Side-chain changes in a minibinder against a Paracholeplasma oxidoreductase subunit

The starting design, a 78-residue minibinder, lay with its fifth strand along an exposed strand of the gamma subunit of 2-oxoglutarate ferredoxin oxidoreductase from Paracholeplasma. Every structure and binding outcome described here was computed, not measured.

Target sequence: MNKTIRIAGFGGQGVMLLGQLIAHASMNKGYQSTFVPTYGPETRGGTANCMVCISDEEIFSPVFDQSMDFICFNEPSYLKFYDKTKNLILYNATLVKTKNNDERHIGIEATLLAKEIDDRSLNMVMLGAYLKKTNLLNLEDVINSLAYFFKDSKKHLIEQNINAIKAGYQAL

Starting binder: GKIIIKTKNYTLEPKNIDDSDFELTYEEKKNGVIVKIKSKKGILQLDIYDKKGKLLLQIFIFFSKKETEALDIDLEEN

The predicted pose of the binder on its target:
Amino acid sequence: MNKTIRIAGFGGQGVMLLGQLIAHASMNKGYQSTFVPTYGPETRGGTANCMVCISDEEIFSPVFDQSMDFICFNEPSYLKFYDKTKNLILYNATLVKTKNNDERHIGIEATLLAKEIDDRSLNMVMLGAYLKKTNLLNLEDVINSLAYFFKDSKKHLIEQNINAIKAGYQAL
Amino acid sequence: GKIIIKTKNYTLEPKNIDDSDFELTYEEKKNGVIVKIKSKKGILQLDIYDKKGKLLLQIFIFFSKKETEALDIDLEEN
């Protein structure tokens, strides 16, 4: 099994956390994984972007120009990467209005769905939809990794993030 | 597990990555970059800098504790 995933959106949409969570949960499931943020921490607006590799063997190139899958949070990211995606373009249909309708494209109203739970859980709605389409991870794999990232003062966010993952999963 | 990091001219083999924290610094002569390698709890972090100290790239490696992993890092392919 070999999976290359690009995740892109605005800063503040949880792109980097989503990439780290997928890599961490995949490691706990027994895969090798890598996470590569693009241009490091950014202090101002603009596109946030990361690359995630997951494999049951060695990863020789954790950076790539083309990806198998693309988790797309906004229209600027869509325009930048849609033609660099081989298999799946999972996009936030609330914010992405100009796209091709070929078989790679799966839209979810993720911003709208997140509003019913918490706006900050947009990335978890996108994760749920991605898991539905790929079966990369089950809910248990993700829950174990949520505790790693949401601890102490952030522990209260775990339940709403689980609900957001379920909402994204069930929407498809 | 063991990590072996190979470049054209050098091989780096950090010890005890799974249960030990460490930090290594490596200067790649051809391109003049500095690579800092940090490990904590089975997560390997590579920070790659130019000679002026600007961070060019970060790579985080999450490996199952089953295998040794080797990386080929090429910062000038673009």

The binder's Phe60 and Phe62 formed backbone hydrogen bonds with target Phe35 and Ser33, and the Phe62 ring rested against a target helix. Binder Gln58, Ile59, Ile61 and Ser64 added contacts along the same edge. Each round changed one binder residue in the best design so far, called the parent.

Given F60M in round 1, the variant was expected to equal the parent in binding. Phenylalanine at this fifth-strand position had touched target Phe35 and Pro37. The flexible methionine exchanged Pro37 for Gln20, while keeping both the packing and the backbone bond with Phe35.

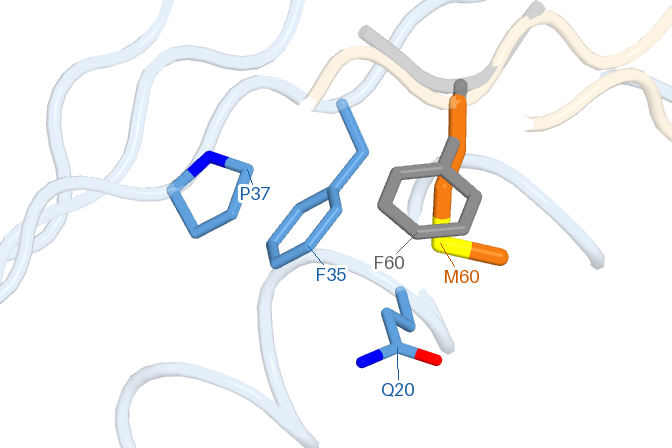
F60M beside target Gln20, Phe35 and Pro37, with the old side chain gray, the new one orange and target residues blue. Only one of the repeated predictions is pictured each time, with dashes for its possible hydrogen bonds; a bond that most other predictions lack is treated as absent in the text.

In round 2, F60L left predicted affinity unaltered. Leucine also lost target Pro37 and held Phe35, suggesting that the backbone pairing and a sizeable nonpolar side chain mattered more than an aromatic ring. Phenylalanine was retained.

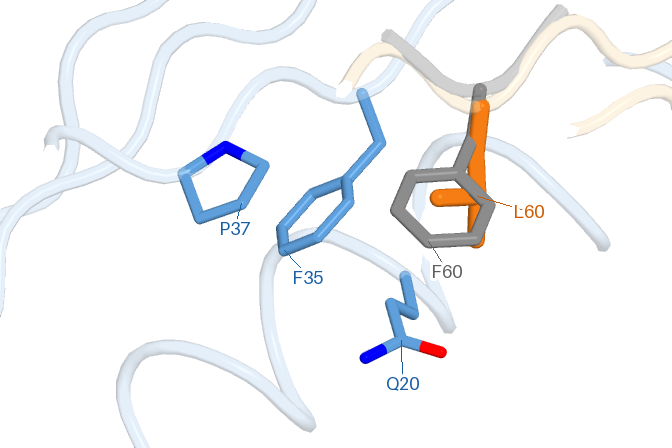
F60L with target Gln20, Phe35 and Pro37.

There was reason to expect that L57F, in round 3, made binding stronger. Leucine on the fifth strand had only grazed target Val36, whereas phenylalanine lay against both Val36 and Val63. The larger ring probably covered this nonpolar patch more fully, and the variant became the parent.

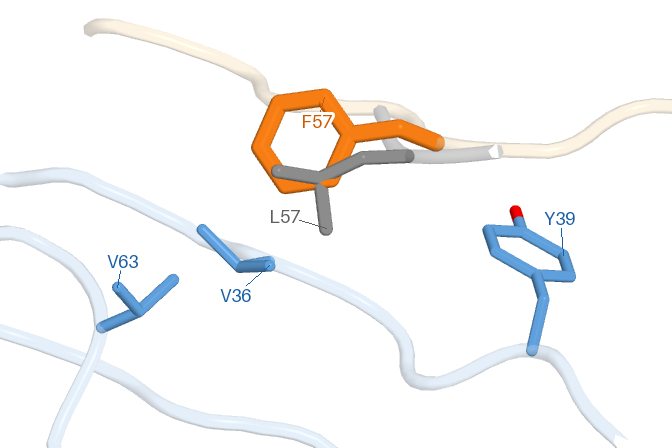
L57F with target Val36, Tyr39 and Val63.

The binder with Q58L, in round 4, was predicted to underperform the parent by a wide margin. The neighboring fifth-strand glutamine had packed against target Pro37 and Tyr39 and hydrogen-bonded to the tyrosine. Leucine cannot make that side-chain bond, which may explain why no reliable binding arrangement emerged.

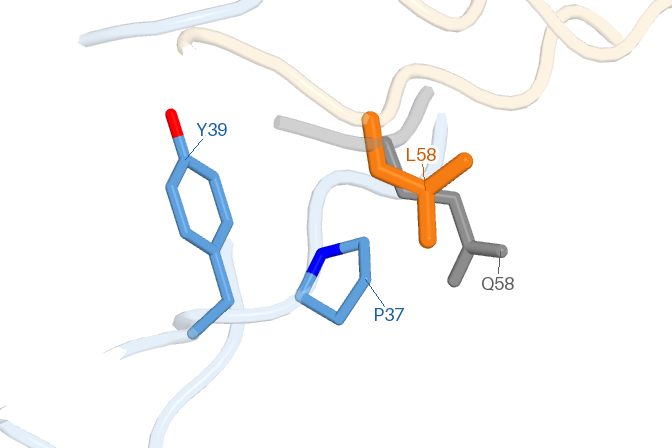
Q58L with target Pro37 and Tyr39.

With L55A, the round 5 variant was expected to fall far short of the parent. Leu55, in a binder loop, had leaned on target Tyr39. The variant could not be placed confidently on the target, perhaps because a lone methyl group offered the ring too little surface.

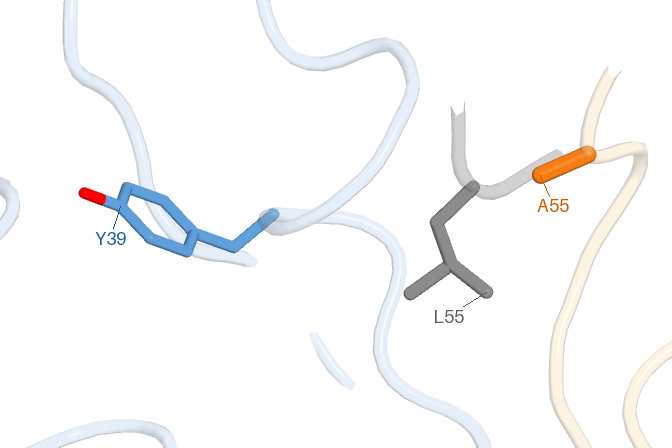
L55A with target Tyr39.

In round 6, F62Y compromised predicted affinity. Tyrosine kept the fifth strand's backbone bond to target Ser33 and the packing against Ala23, His24, Met27 and Ser33. The contacts therefore did not explain the loss, although a hydroxyl may be costly to bury in this partly nonpolar site.

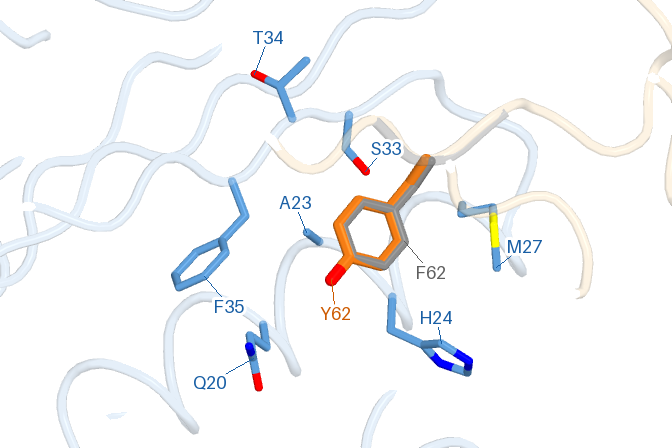
F62Y among target Gln20, Ala23, His24, Met27, Ser33, Thr34 and Phe35.

Round 7 introduced I43L, which was expected to make binding much weaker. Isoleucine on the binder's fourth strand had touched Tyr148 in a target helix, and with leucine no dependable complex was found. The two are isomers, so shape, or the preference of beta-branched residues for strands, was a likelier cause than size.

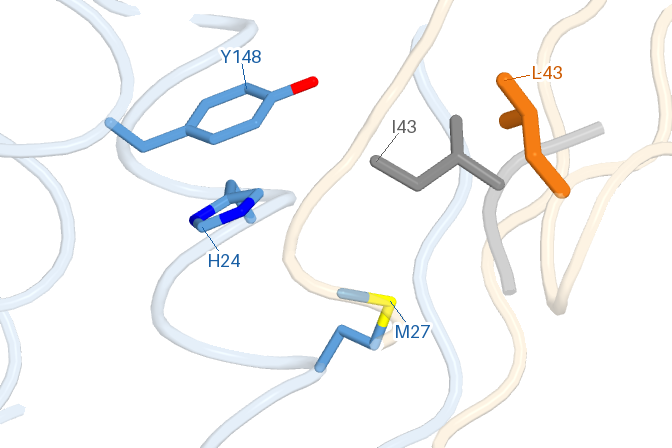
I43L with target His24, Met27 and Tyr148.

The round 8 binder, carrying E67D, underperformed the parent in the predictions. Glutamate on the sixth strand had merely brushed target Gln32, and the shorter aspartate brushed Gln32 and Asp56. Repulsion between the two aspartates was possible, but such faint contacts were thin evidence.

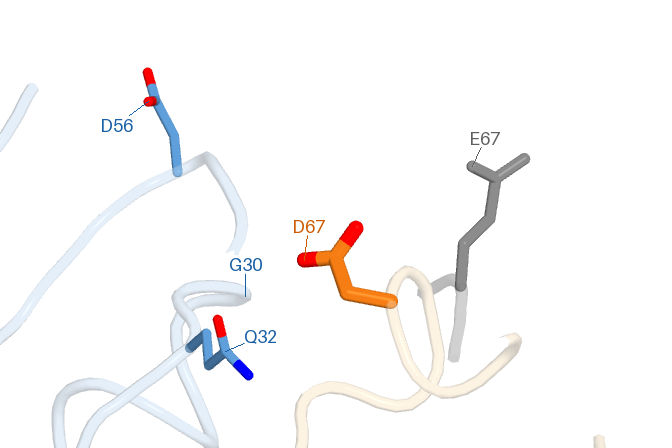
E67D with target Gly30, Gln32 and Asp56.

Given F62D in round 9, the variant was expected to bind far less well than the parent, and it had no trustworthy placement. A short, charged side chain had replaced the ring that covered target Ala23, His24 and Met27. It probably both left the site unfilled and resisted burial.

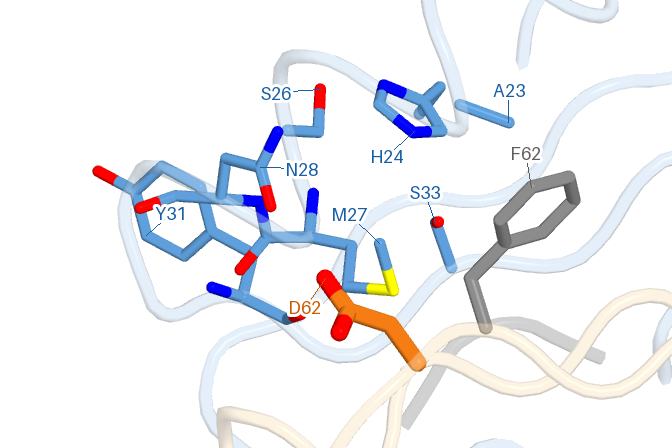
F62D, with the variant laid onto the parent's pose, near target Ala23, His24, Ser26, Met27, Asn28, Tyr31 and Ser33.

Predicted affinity was reduced by F62S in round 10. The binder adopted a different pose, in which serine touched only target Gly30 and both the helix packing and the backbone bond to Ser33 were gone. The ring thus appeared to help hold the paired strands in position.

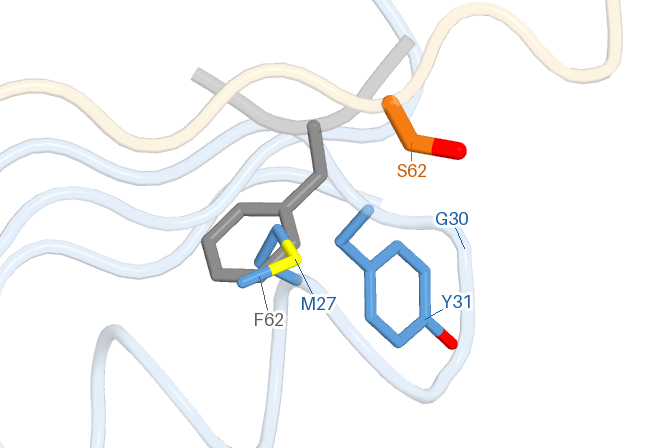
F62S, with the parent laid onto the variant's pose, near target Met27, Gly30 and Tyr31.

There was reason to expect weaker binding from F57V in round 11. Valine lost target Val63 and scarcely reached Val36, much like the original leucine. Nonpolar character alone seemed insufficient here without the reach of the ring.

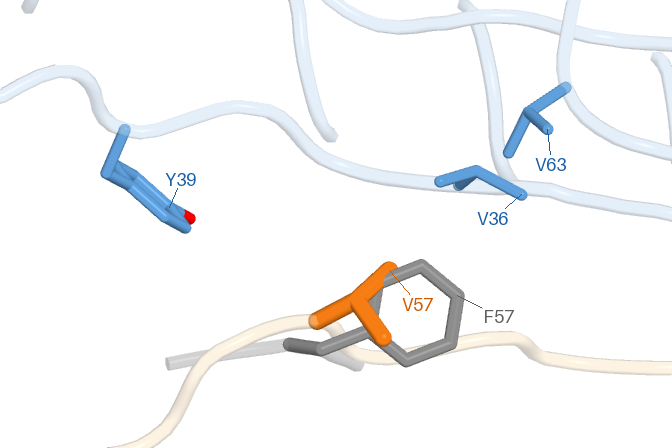
F57V with target Val36, Tyr39 and Val63.

In round 12, the binder with I43F was predicted to trail the parent badly. The isoleucine contact with target Tyr148 gave way to no credible binding arrangement. Like leucine, phenylalanine lacks a beta branch, which again suggested a need for isoleucine's particular shape.

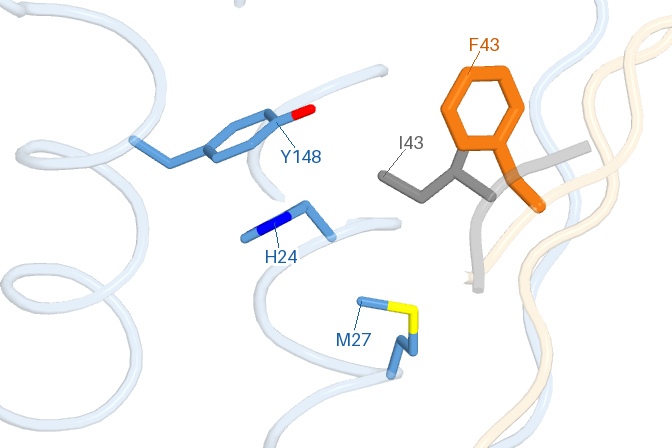
I43F with target His24, Met27 and Tyr148.

With L55V in round 13, the variant was expected to bind about as well as the parent. Valine preserved the loop's contact with target Tyr39. Set beside the alanine result, this implied that a modest branched side chain was enough. Leucine stayed in place.

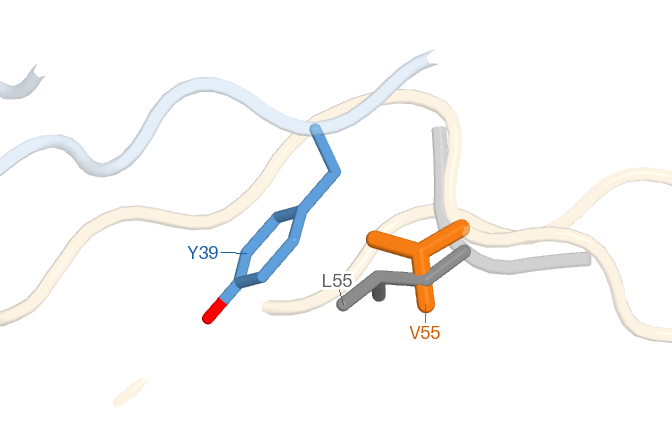
L55V with target Tyr39.

In round 14, D50N lowered predicted affinity. Neither aspartate nor asparagine at this binder loop position touched the target consistently, so the contacts offered no explanation for the cost of removing the charge.

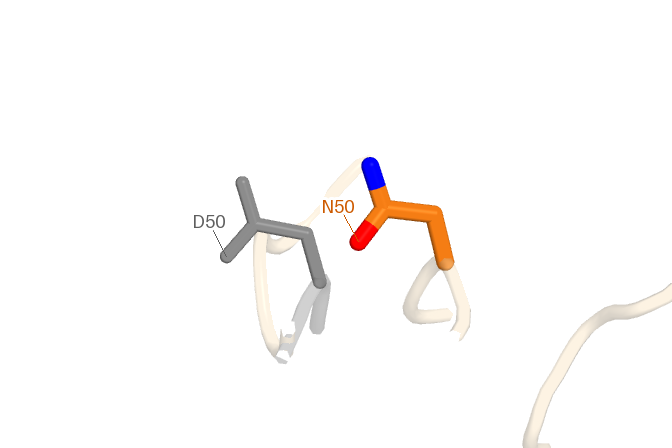
D50N, with no target residue close enough to be drawn.

K41P, in round 15, was expected to make binding much stronger. Neither residue at this loop position had a steady contact with the target. Elsewhere, binder Leu71 gained packing against target Ile59, while binder Phe57 lost target Val36 and binder Gln58 lost target Pro37. Proline restricts the backbone and may have stiffened the loop in a favorable conformation, although the contacts did not establish this. The change was carried forward.

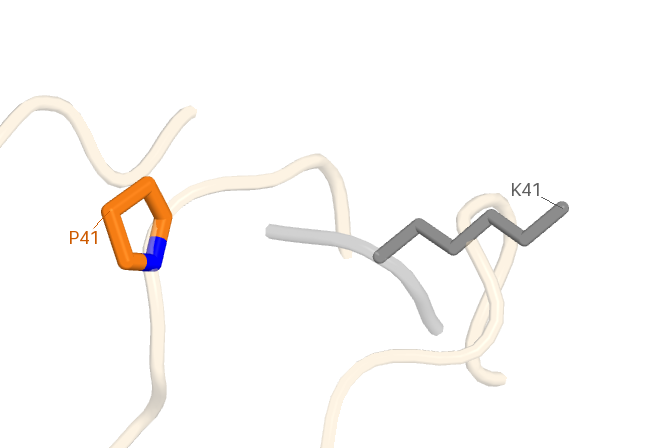
K41P, with the parent laid onto the variant's pose and no target residue close enough to be drawn.

The binder with K65E, in round 16, was predicted to match the new parent. This loop residue made no lasting target contact with either charge, consistent with a side chain facing solvent. Lysine was kept.

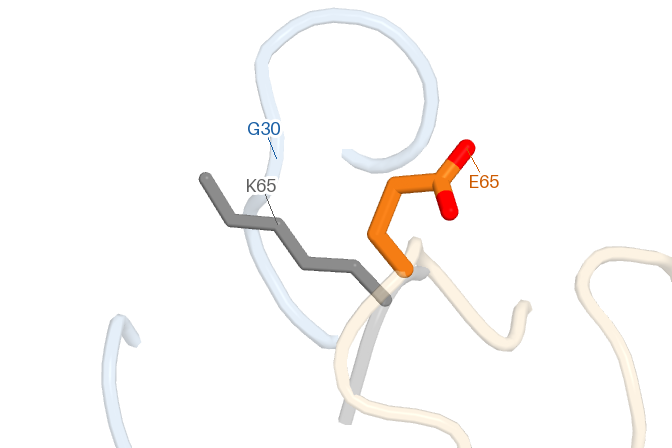
K65E near target Gly30.

Given E69R in round 17, the variant was expected to surpass the parent. Glutamate on the sixth strand had only skimmed target Glu58 and Ile59, whereas arginine packed against target Gln32 and hydrogen-bonded to it. Its long, hydrogen-donating side chain suited that amide, and removing a negative charge near Glu58 may also have helped.

Binder Ala70 now touched target Ile59 and formed a backbone bond with target Phe60, and binder Phe62 gained contact with target Phe35. Binder Ser64 lost its hydrogen bond to the backbone of target Gly30, and binder Leu71 left target Ile59. This variant became the parent.

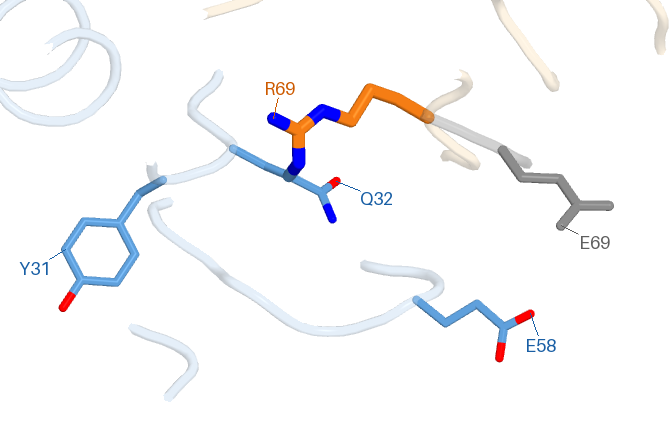
E69R with target Tyr31, Gln32 and Glu58.

In round 18, F62R severely compromised predicted affinity. Phenylalanine had by then contacted target Ala23, His24, Met27, Ser33, Thr34 and Phe35. With arginine the binder shifted pose, the side chain bonding to the backbone of target Met27 and its own backbone to target Gln32. These polar links apparently could not replace the ring's packing and the pairing with Ser33.

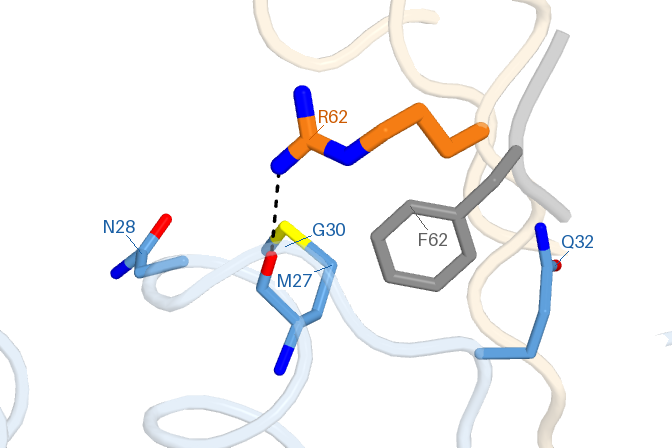
F62R, with the parent laid onto the variant's pose, near target Met27, Asn28, Gly30 and Gln32.

The best design overall carried K41P/L57F/E69R. It was predicted to bind far better than the starting design, with a confidently modelled interface.

Final binder: GKIIIKTKNYTLEPKNIDDSDFELTYEEKKNGVIVKIKSKPGILQLDIYDKKGKLLFQIFIFFSKKETRALDIDLEEN

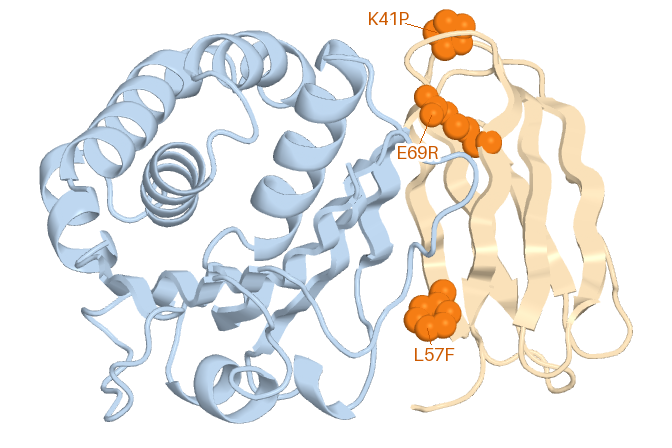
The final complex, with the target pale blue, the binder pale orange and the side chains differing from the start as orange spheres.

The predictions favored a binder that paired backbone to backbone with the target in two places. Binder positions 60 and 62 bonded to target Phe35 and Ser33, while binder Ala70 and Asp72 bonded to target Phe60. Around these pairings, binder Ile59 and Ile61 packed against the target strand, and Leu71 and Ile73 against target Pro62, although none of the four was varied.

Among the side chains tested, the predictions preferred phenylalanine at binder position 62 against the target helix, phenylalanine at 57 over target Val63, and isoleucine at 43 against target Tyr148. Target Tyr39 was best served by a hydrogen-bonding glutamine at 58 and leucine or valine at 55, and target Gln32 by arginine at 69. Proline at 41, aspartate at 50 and glutamate at 67 were favored despite little or no direct contact. Position 60 accepted phenylalanine, methionine or leucine, and 65 either charge. The changes to avoid, on these predictions, were polar or charged groups at 62, leucine or phenylalanine at 43, loss of the amide at 58, and side chains too short to reach the target at 55 or 57.